# Fitting a nanobody to an anti-sigma factor antagonist

The surface this nanobody covers combines strands, loops and helices, with acidic side chains lying among hydrophobic ones. It belongs to the target, an anti-sigma factor antagonist from Dactylosporangium.

Target sequence: MTSGQQPIRSSVRERTWRNVVNDETVWELTVHRDGRSARLATVGDLDLDSAPKLLTEVAGQLEAGVRELVIDLAGLVFIDSSGLGTLVGCWRRAQQAGATLIVANPGPDVSMTLEITGLDQILPIRHEKQTA

Starting nanobody: QVQLVETGGGLVQPGGSLRLSCTASGFTVSRYAVNWVRQAPGKGLEWLSSIRGRRSIKTYADSVKGRFTISRDNAKNTLYLQMNSLQPDDTAVYFCARGNVLSGIPIAYYWGQGTQVTVSS

Predicted structure:
């Protein structure tokens, strides 16, 4: 009876990657995992330089058994065709794994880009409310 | 509120130079993609140049590469366009705009009112 229970491991993990040039952060990706949910927060640019890291982390979370993914764009100020393709790729991988992925909190510039390209009609976009 | 105000337009002779300024308020220019776009009389919008992010990544349309230089002064929250070797077909209203450019097409939510540049003998 005494050895049947093990300490519950914390399932909350947070890791941050950033690209810094001339002492300024160009982009940042923070991955916060809580059980089978993960939030990937993007800051700065989502382009040819940063997009591969986002895709790698999404794929890794899905392989690790995450079922609910949020890509949080609140800190994102720029996205190009590479970034757009990566968002679609991340969403498609989540669907293939039976997981839910939403794209959250695009600012005005990124929202305009999503609208003009029509990706706002394909990707599940959500604007999250803040608790007062 | 986001505002962009262009200044520095005017009349210049062919071969001359001019520097345009775009002063921004309501956001920090070093964090965003900011663009120069022009509209010649009777023509559509033509994207010219972008500067973006803290790396100051600069891109140019082929039509102005080598003649125009984009820059910014972060302390003044101001974007510049240095235009050299101006020709009559550079005559246009010049706008600064905050937003993306995809395949040479400006996708910008925030625009200035524009400044007139006229290149004439």
């Amino acid at each position: 009876m005494t050895s049947g229970q093990q300490p519950i491991r914390s399932s909350v993990r947070e890791r941050t990657w950033r690209n810094v040039v001339n002492d300024e952060t160009v982009w940042e990706l923070t991955v916060h995992r809580d059980g089978r949910s993960a939030r990937l927060a993007t800051v700065g640019d989502l382009d040819l330089d940063s997009a591969p890291k986002l895709l790698t982390e999404v794929a890794g979370q899905l392989e690790a058994g995450v079922r609910e993914l949020v890509i949080d764009l609140a800190g994102l100020v720029f996205i190009d065709s590479s970034g757009l393709g990566t968002l679609v790729g991340c969403w498609r991988r989540a669907q293939q794994a039976g997981a839910t992925l939403i794209v959250a909190n695009p600012g005005p510039d990124v929202s305009m880009t999503l609208e003009i390209t029509g990706l706002d009609q394909i990707l599940p976009i959500r604007h999250e409310k803040q608790t007062a | 509120q986001v505002q962009l105000v262009e200044t520095g337009g005017g009349l210049v002779q062919p071969g001359g130079s001019l520097r345009l300024s775009c002063t921004a308020s309501g956001f920090t220019v070093s964090r965003y993609a900011v663009n120069w776009v022009r509209q010649a009389p009777g023509k559509g919008l033509e994207w010219l140049s972008s500067i973006r992010g803290r790396r100051s990544i600069k891109t140019y349309a082929d039509s102005v590469k080598g003649r125009f230089t984009i820059s910014r002064d972060n302390a003044k929250n101001t974007l510049y366009l240095q235009m050299n070797s101006l020709q009559p077909d550079d005559t246009a209203v010049y706008f600064c705009a905050r937003g993306n450019v995809l395949s040479g097409i400006p996708i910008a939510y925030y625009w200035g009112q524009g400044t007139q540049v006229t290149v004439s003998s």

All structures and binding outcomes here are computed predictions, with no experiment behind them. Numbering runs sequentially along each chain rather than following an antibody scheme. Each round makes one substitution in the current lead, the best binder so far, within its binding loops (CDR1, CDR2 and CDR3).

## The CDR3 and CDR2 contacts

Q: Would Ile107 to Pro make the nanobody bind any differently from the starting design?

A: Yes, it is predicted to bind more weakly. In CDR3, isoleucine rests against the target's Met112 and Ile116, while proline keeps only Ile116. The binder's Asn100 also loses its hydrogen bond to the backbone of target Ile79, suggesting that proline's rigidity disturbs the loop.

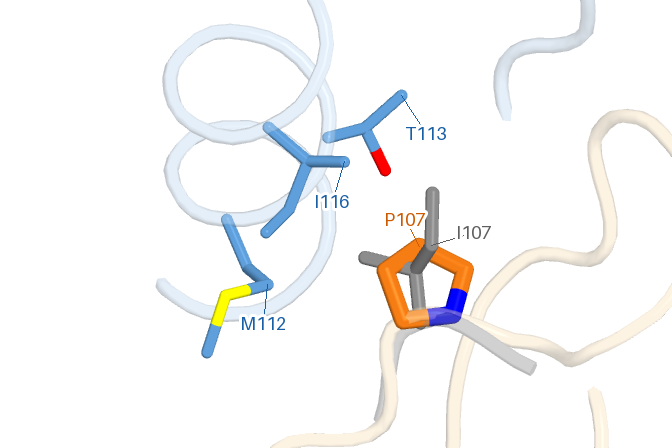
Ile107 to Pro, with the old side chain gray, the new one orange, and target Met112, Thr113 and Ile116 blue. Each close-up shows one of several predicted models, with close polar atoms joined by dashes; a bond that most other predictions lack is treated as absent in the text.

Q: Does Asn100 to Leu loosen or tighten the hold on the target?

A: The predicted hold becomes far looser. Leucine's side chain cannot replace this CDR3 asparagine's hydrogen bond to the backbone of target Ile79. That may be the cause, though no reliable bound arrangement emerges to inspect.

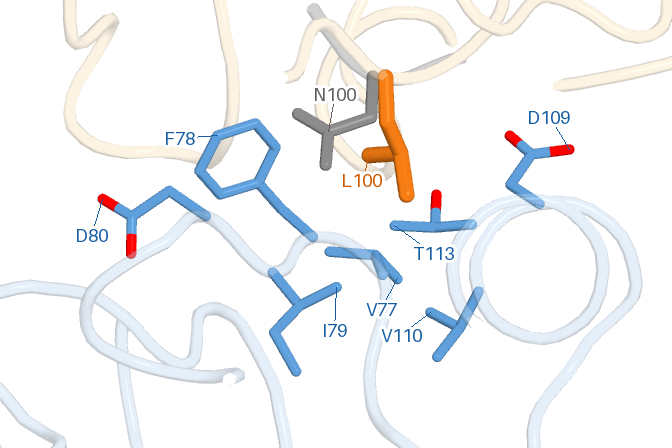
Asn100 to Leu, near target Phe78, Ile79, Asp109 and Thr113.

Q: Is Arg52 to Ile good or bad news for binding?

A: Bad news: predicted binding suffers. From CDR2, arginine forms salt bridges with the target's Asp45 and Asp47 and leans on its Phe78. The variant cannot be placed with confidence, plausibly because isoleucine offers those acids no positive charge.

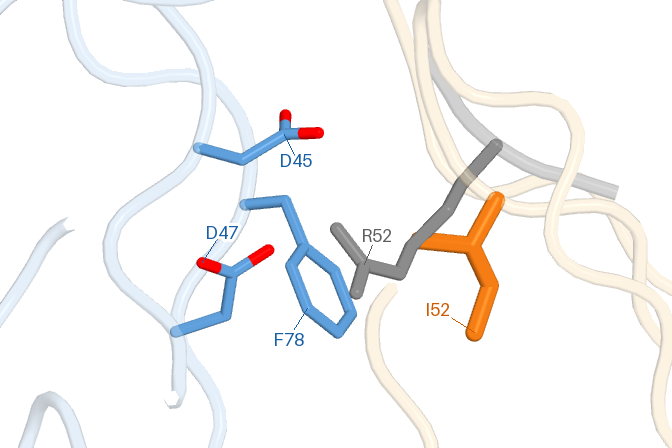
Arg52 to Ile, with target Asp45, Asp47 and Phe78.

Q: How does the Tyr109 to Arg variant bind compared with the current lead?

A: It is predicted to bind more tightly and becomes the current lead. The CDR3 tyrosine touches target Pro108 and Met112, whereas arginine touches only Met112. These contacts do not explain the gain, although a positive charge may suit this acidic surface.

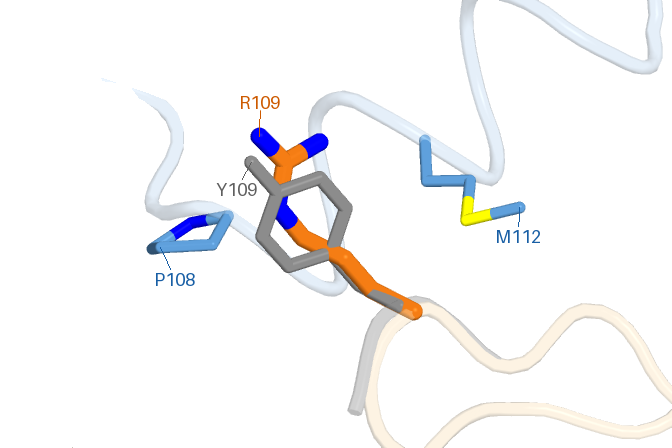
Tyr109 to Arg, beside target Pro108 and Met112.

Q: What does Leu102 to Arg do to affinity?

A: It sharply reduces predicted affinity. This CDR3 leucine lies against target Asp80, and the variant finds no convincing binding position. Even beside an acid, a long, charged side chain may fit badly.

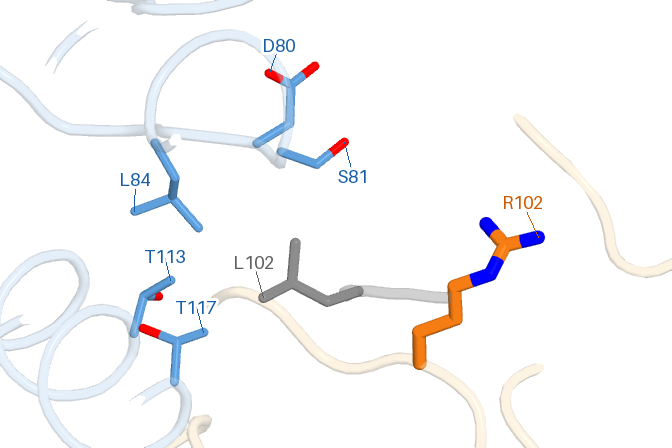
Leu102 to Arg, overlaid on the earlier design's pose, with target Asp80, Leu84 and Thr113.

Q: Is Arg55 to His an improvement over the current lead?

A: No, it is a large predicted step backward. Both CDR2 side chains contact target Val21 and Val26, but only arginine forms a salt bridge with target Asp47. Meanwhile, binder Leu102 gains contact with target Thr113. Histidine's ring may sit awkwardly, so the lost bridge need not be the cause.

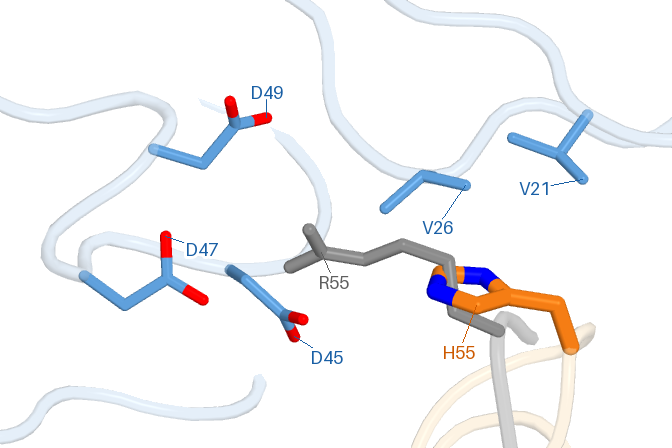
Arg55 to His, with target Val21, Val26 and Asp47.

Q: Would Asn100 to Asp change how the nanobody binds?

A: Yes, it is expected to bind far more weakly. Asparagine touches target Phe78 and bonds to the backbone of target Ile79, while aspartate yields no dependable complex. Their shapes are similar, so the likely trouble is losing a hydrogen bond donor or bringing negative charge near the target's acids.

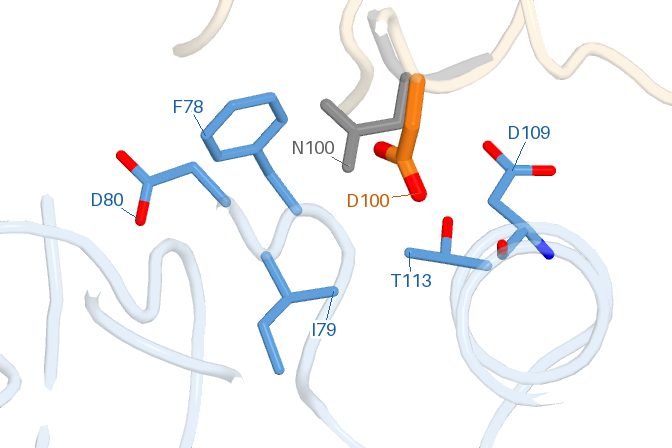
Asn100 to Asp, overlaid on the earlier design's pose, with target Phe78, Ile79, Asp80 and Asp109.

## CDR2 along the target's strands

Q: Does Arg54 to Asn weaken or strengthen the hold?

A: The modelled hold weakens. Asparagine still touches target Glu24, but trades arginine's salt bridge with it for a hydrogen bond to the backbone of target Thr25, apparently a poor exchange.

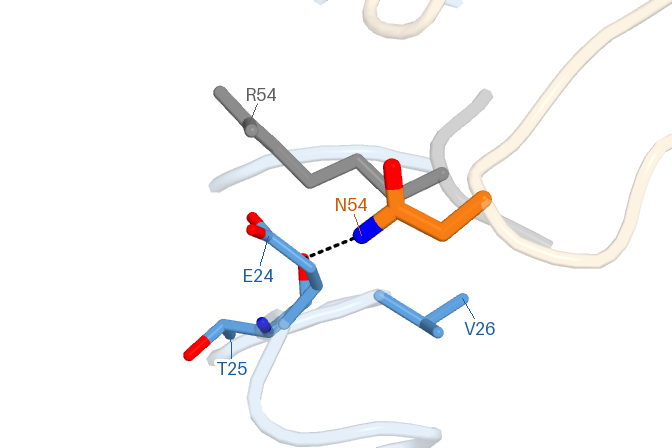
Arg54 to Asn, with target Glu24, Thr25 and Val26.

Q: What kind of news is Arg55 to Ser for binding?

A: Good news: predicted binding rises, and Ser55 joins Arg109 in the current lead. Serine keeps contact with target Val26 but gives up Val21 and the Asp47 salt bridge. Elsewhere, binder Asn100 gains a hydrogen bond to the backbone of target Asp109, and binder Leu102 reaches target Thr113. A small residue may let the whole interface settle better.

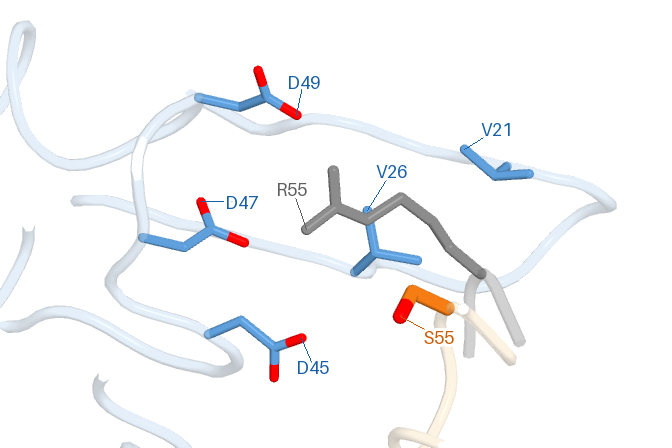
Arg55 to Ser, with target Val21, Val26 and Asp47.

## Around the three binding loops

Q: How does the Arg98 to Pro variant compare with the current lead?

A: It is predicted to bind much more weakly. Arginine, at the start of CDR3, forms a salt bridge with target Asp109, and with proline the binder's placement becomes uncertain. Both lost charge and a constrained backbone could contribute.

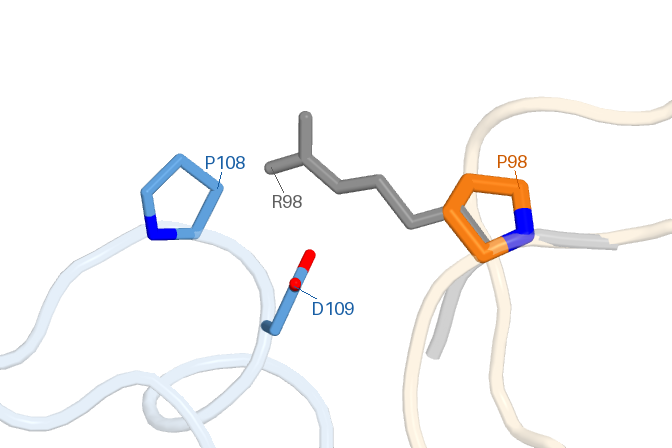
Arg98 to Pro, overlaid on the earlier design's pose, with target Pro108 and Asp109.

Q: What happens to affinity with Ile107 to Lys?

A: Predicted affinity stays about level, and isoleucine remains. Lysine keeps target Ile116, perhaps through its hydrocarbon stem, but loses Met112. Binder Asn100 also loses its bond to target Asp109, and binder Leu102 leaves target Asp80. Since lysine sheds Met112 at no evident cost, that loss alone probably does not explain proline's result here.

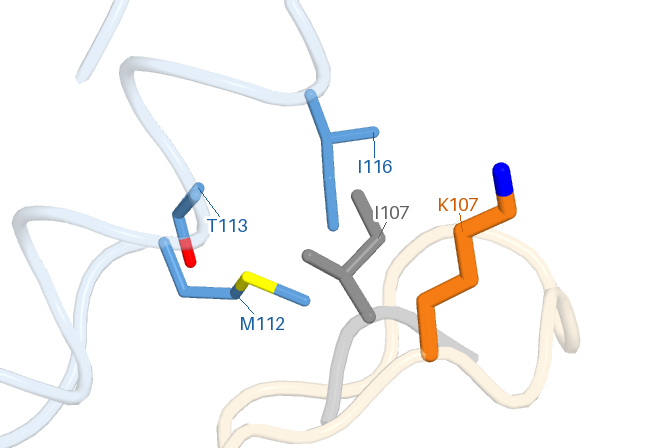
Ile107 to Lys, with target Met112, Thr113 and Ile116.

Q: Does Ser55 to Tyr improve on the current lead?

A: No, it is a major setback in predicted binding. Tyrosine touches target Thr25 as well as Val26, but binder Tyr32 parts from target Val77, and binder Tyr110 from target Pro108. Together with histidine, this suggests that a ring at this CDR2 position fits poorly and can shift the binder.

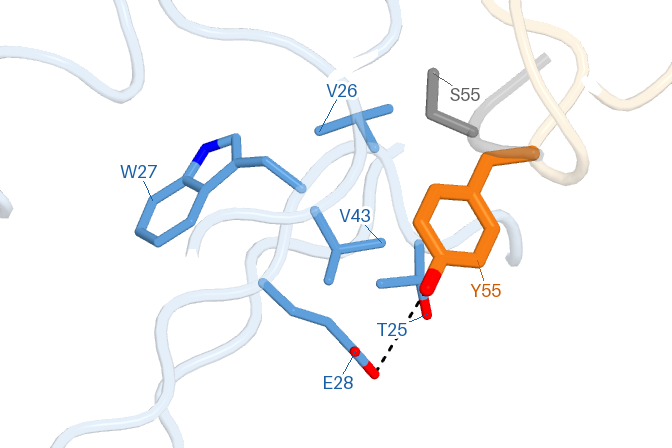
Ser55 to Tyr, with the old binder overlaid on the new pose beside target Thr25, Val26 and Trp27.

Q: Would Arg31 to Phe make any difference to binding?

A: Essentially none is predicted, so arginine stays. Either side chain only grazes target Val77 from this CDR1 position, which probably explains the indifference.

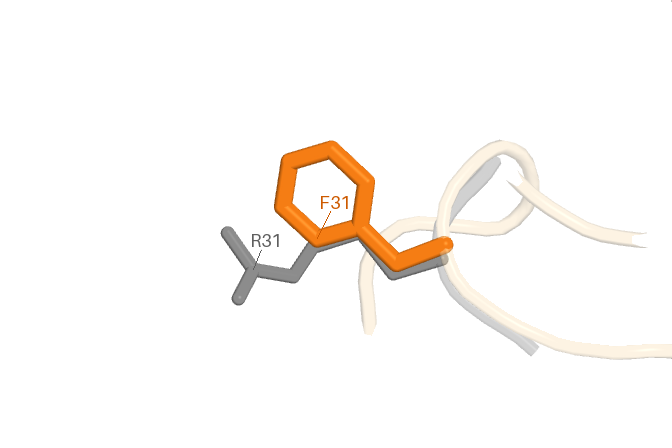
Arg31 to Phe, with no target residue near enough to draw.

Q: Does Tyr110 to Glu slacken or firm up the hold?

A: The computed hold slackens. The CDR3 tyrosine rests on target Pro108, whereas glutamate makes no lasting contact. Aromatic rings pair well with proline, and nearby target Asp109 may also repel an acid.

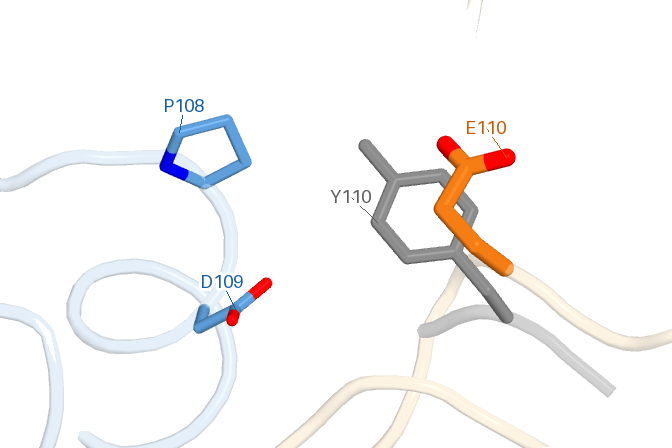
Tyr110 to Glu, with target Pro108 and Asp109.

Q: Is Pro106 to Val welcome or unwelcome news for binding?

A: The prediction is neutral, and proline stays. Neither residue consistently touches the target from this CDR3 position. Binder Asn100 loses its bond to the backbone of target Asp109, again suggesting that this bond is dispensable.

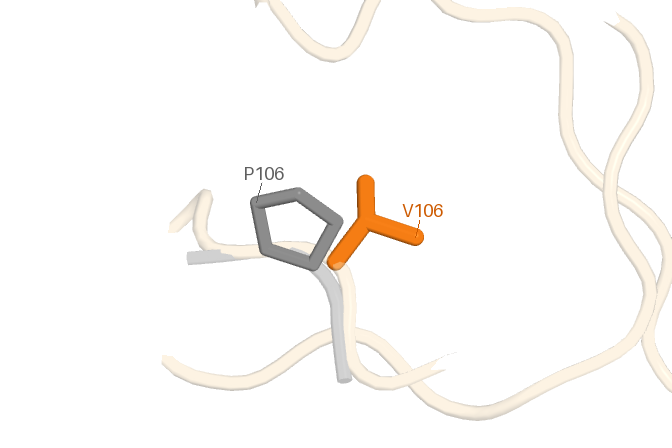
Pro106 to Val, with no target residue close enough to show.

Q: How does the Ala33 to Pro variant bind relative to the current lead?

A: It is predicted to bind more tightly and is carried forward. In CDR1, alanine touches only target Phe78, while proline meets both Val77 and Phe78. Its ring plausibly covers this hydrophobic patch more fully.

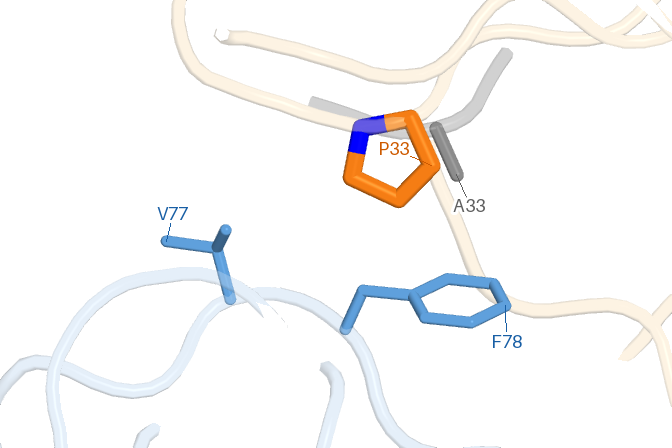
Ala33 to Pro, with target Val77 and Phe78.

## The whole interface

The best design combines Tyr109 to Arg, Arg55 to Ser and Ala33 to Pro. It is predicted to bind far better than the starting nanobody, through a confidently modelled interface.

Final nanobody: QVQLVETGGGLVQPGGSLRLSCTASGFTVSRYPVNWVRQAPGKGLEWLSSIRGRSSIKTYADSVKGRFTISRDNAKNTLYLQMNSLQPDDTAVYFCARGNVLSGIPIARYWGQGTQVTVSS

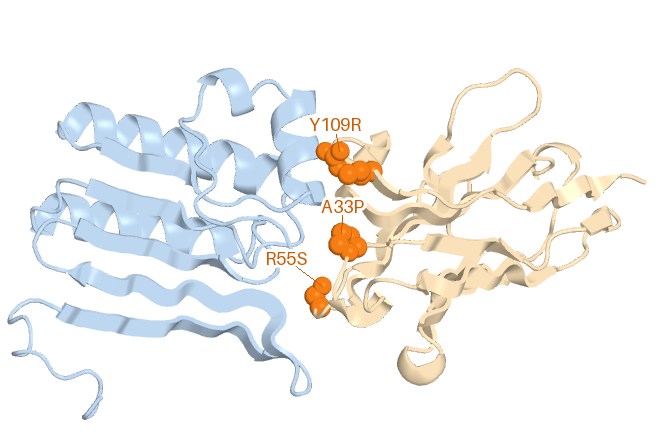
The final complex, with the target pale blue, the binder pale orange and the side chains that differ from the start as orange spheres.

The predictions favor positive charge at particular places: binder Arg52 against target Asp45 and Asp47, and binder Arg98 against target Asp109. Arginine is also preferred at binder position 54, although it ends up against target Thr25 without its earlier salt bridge, and at 109, where it ends up touching target Met112 and bonding to the backbone of target Pro108.

They also favor the binder's neutral Asn100 for hydrogen bonding to the backbone of target Ile79. Around it, close packing comes from binder Pro33 on target Val77 and Phe78, binder Leu102 on target Asp80, Leu84 and Thr113, and binder Tyr110 on target Pro108. Binder position 55 does best with a small serine, while 31, 106 and 107 tolerate some change.

In the binder, the predictions argue against rings at 55, proline at 98 or 107, leucine or aspartate at 100, arginine at 102, glutamate at 110, and removing the charge at 52 or 54.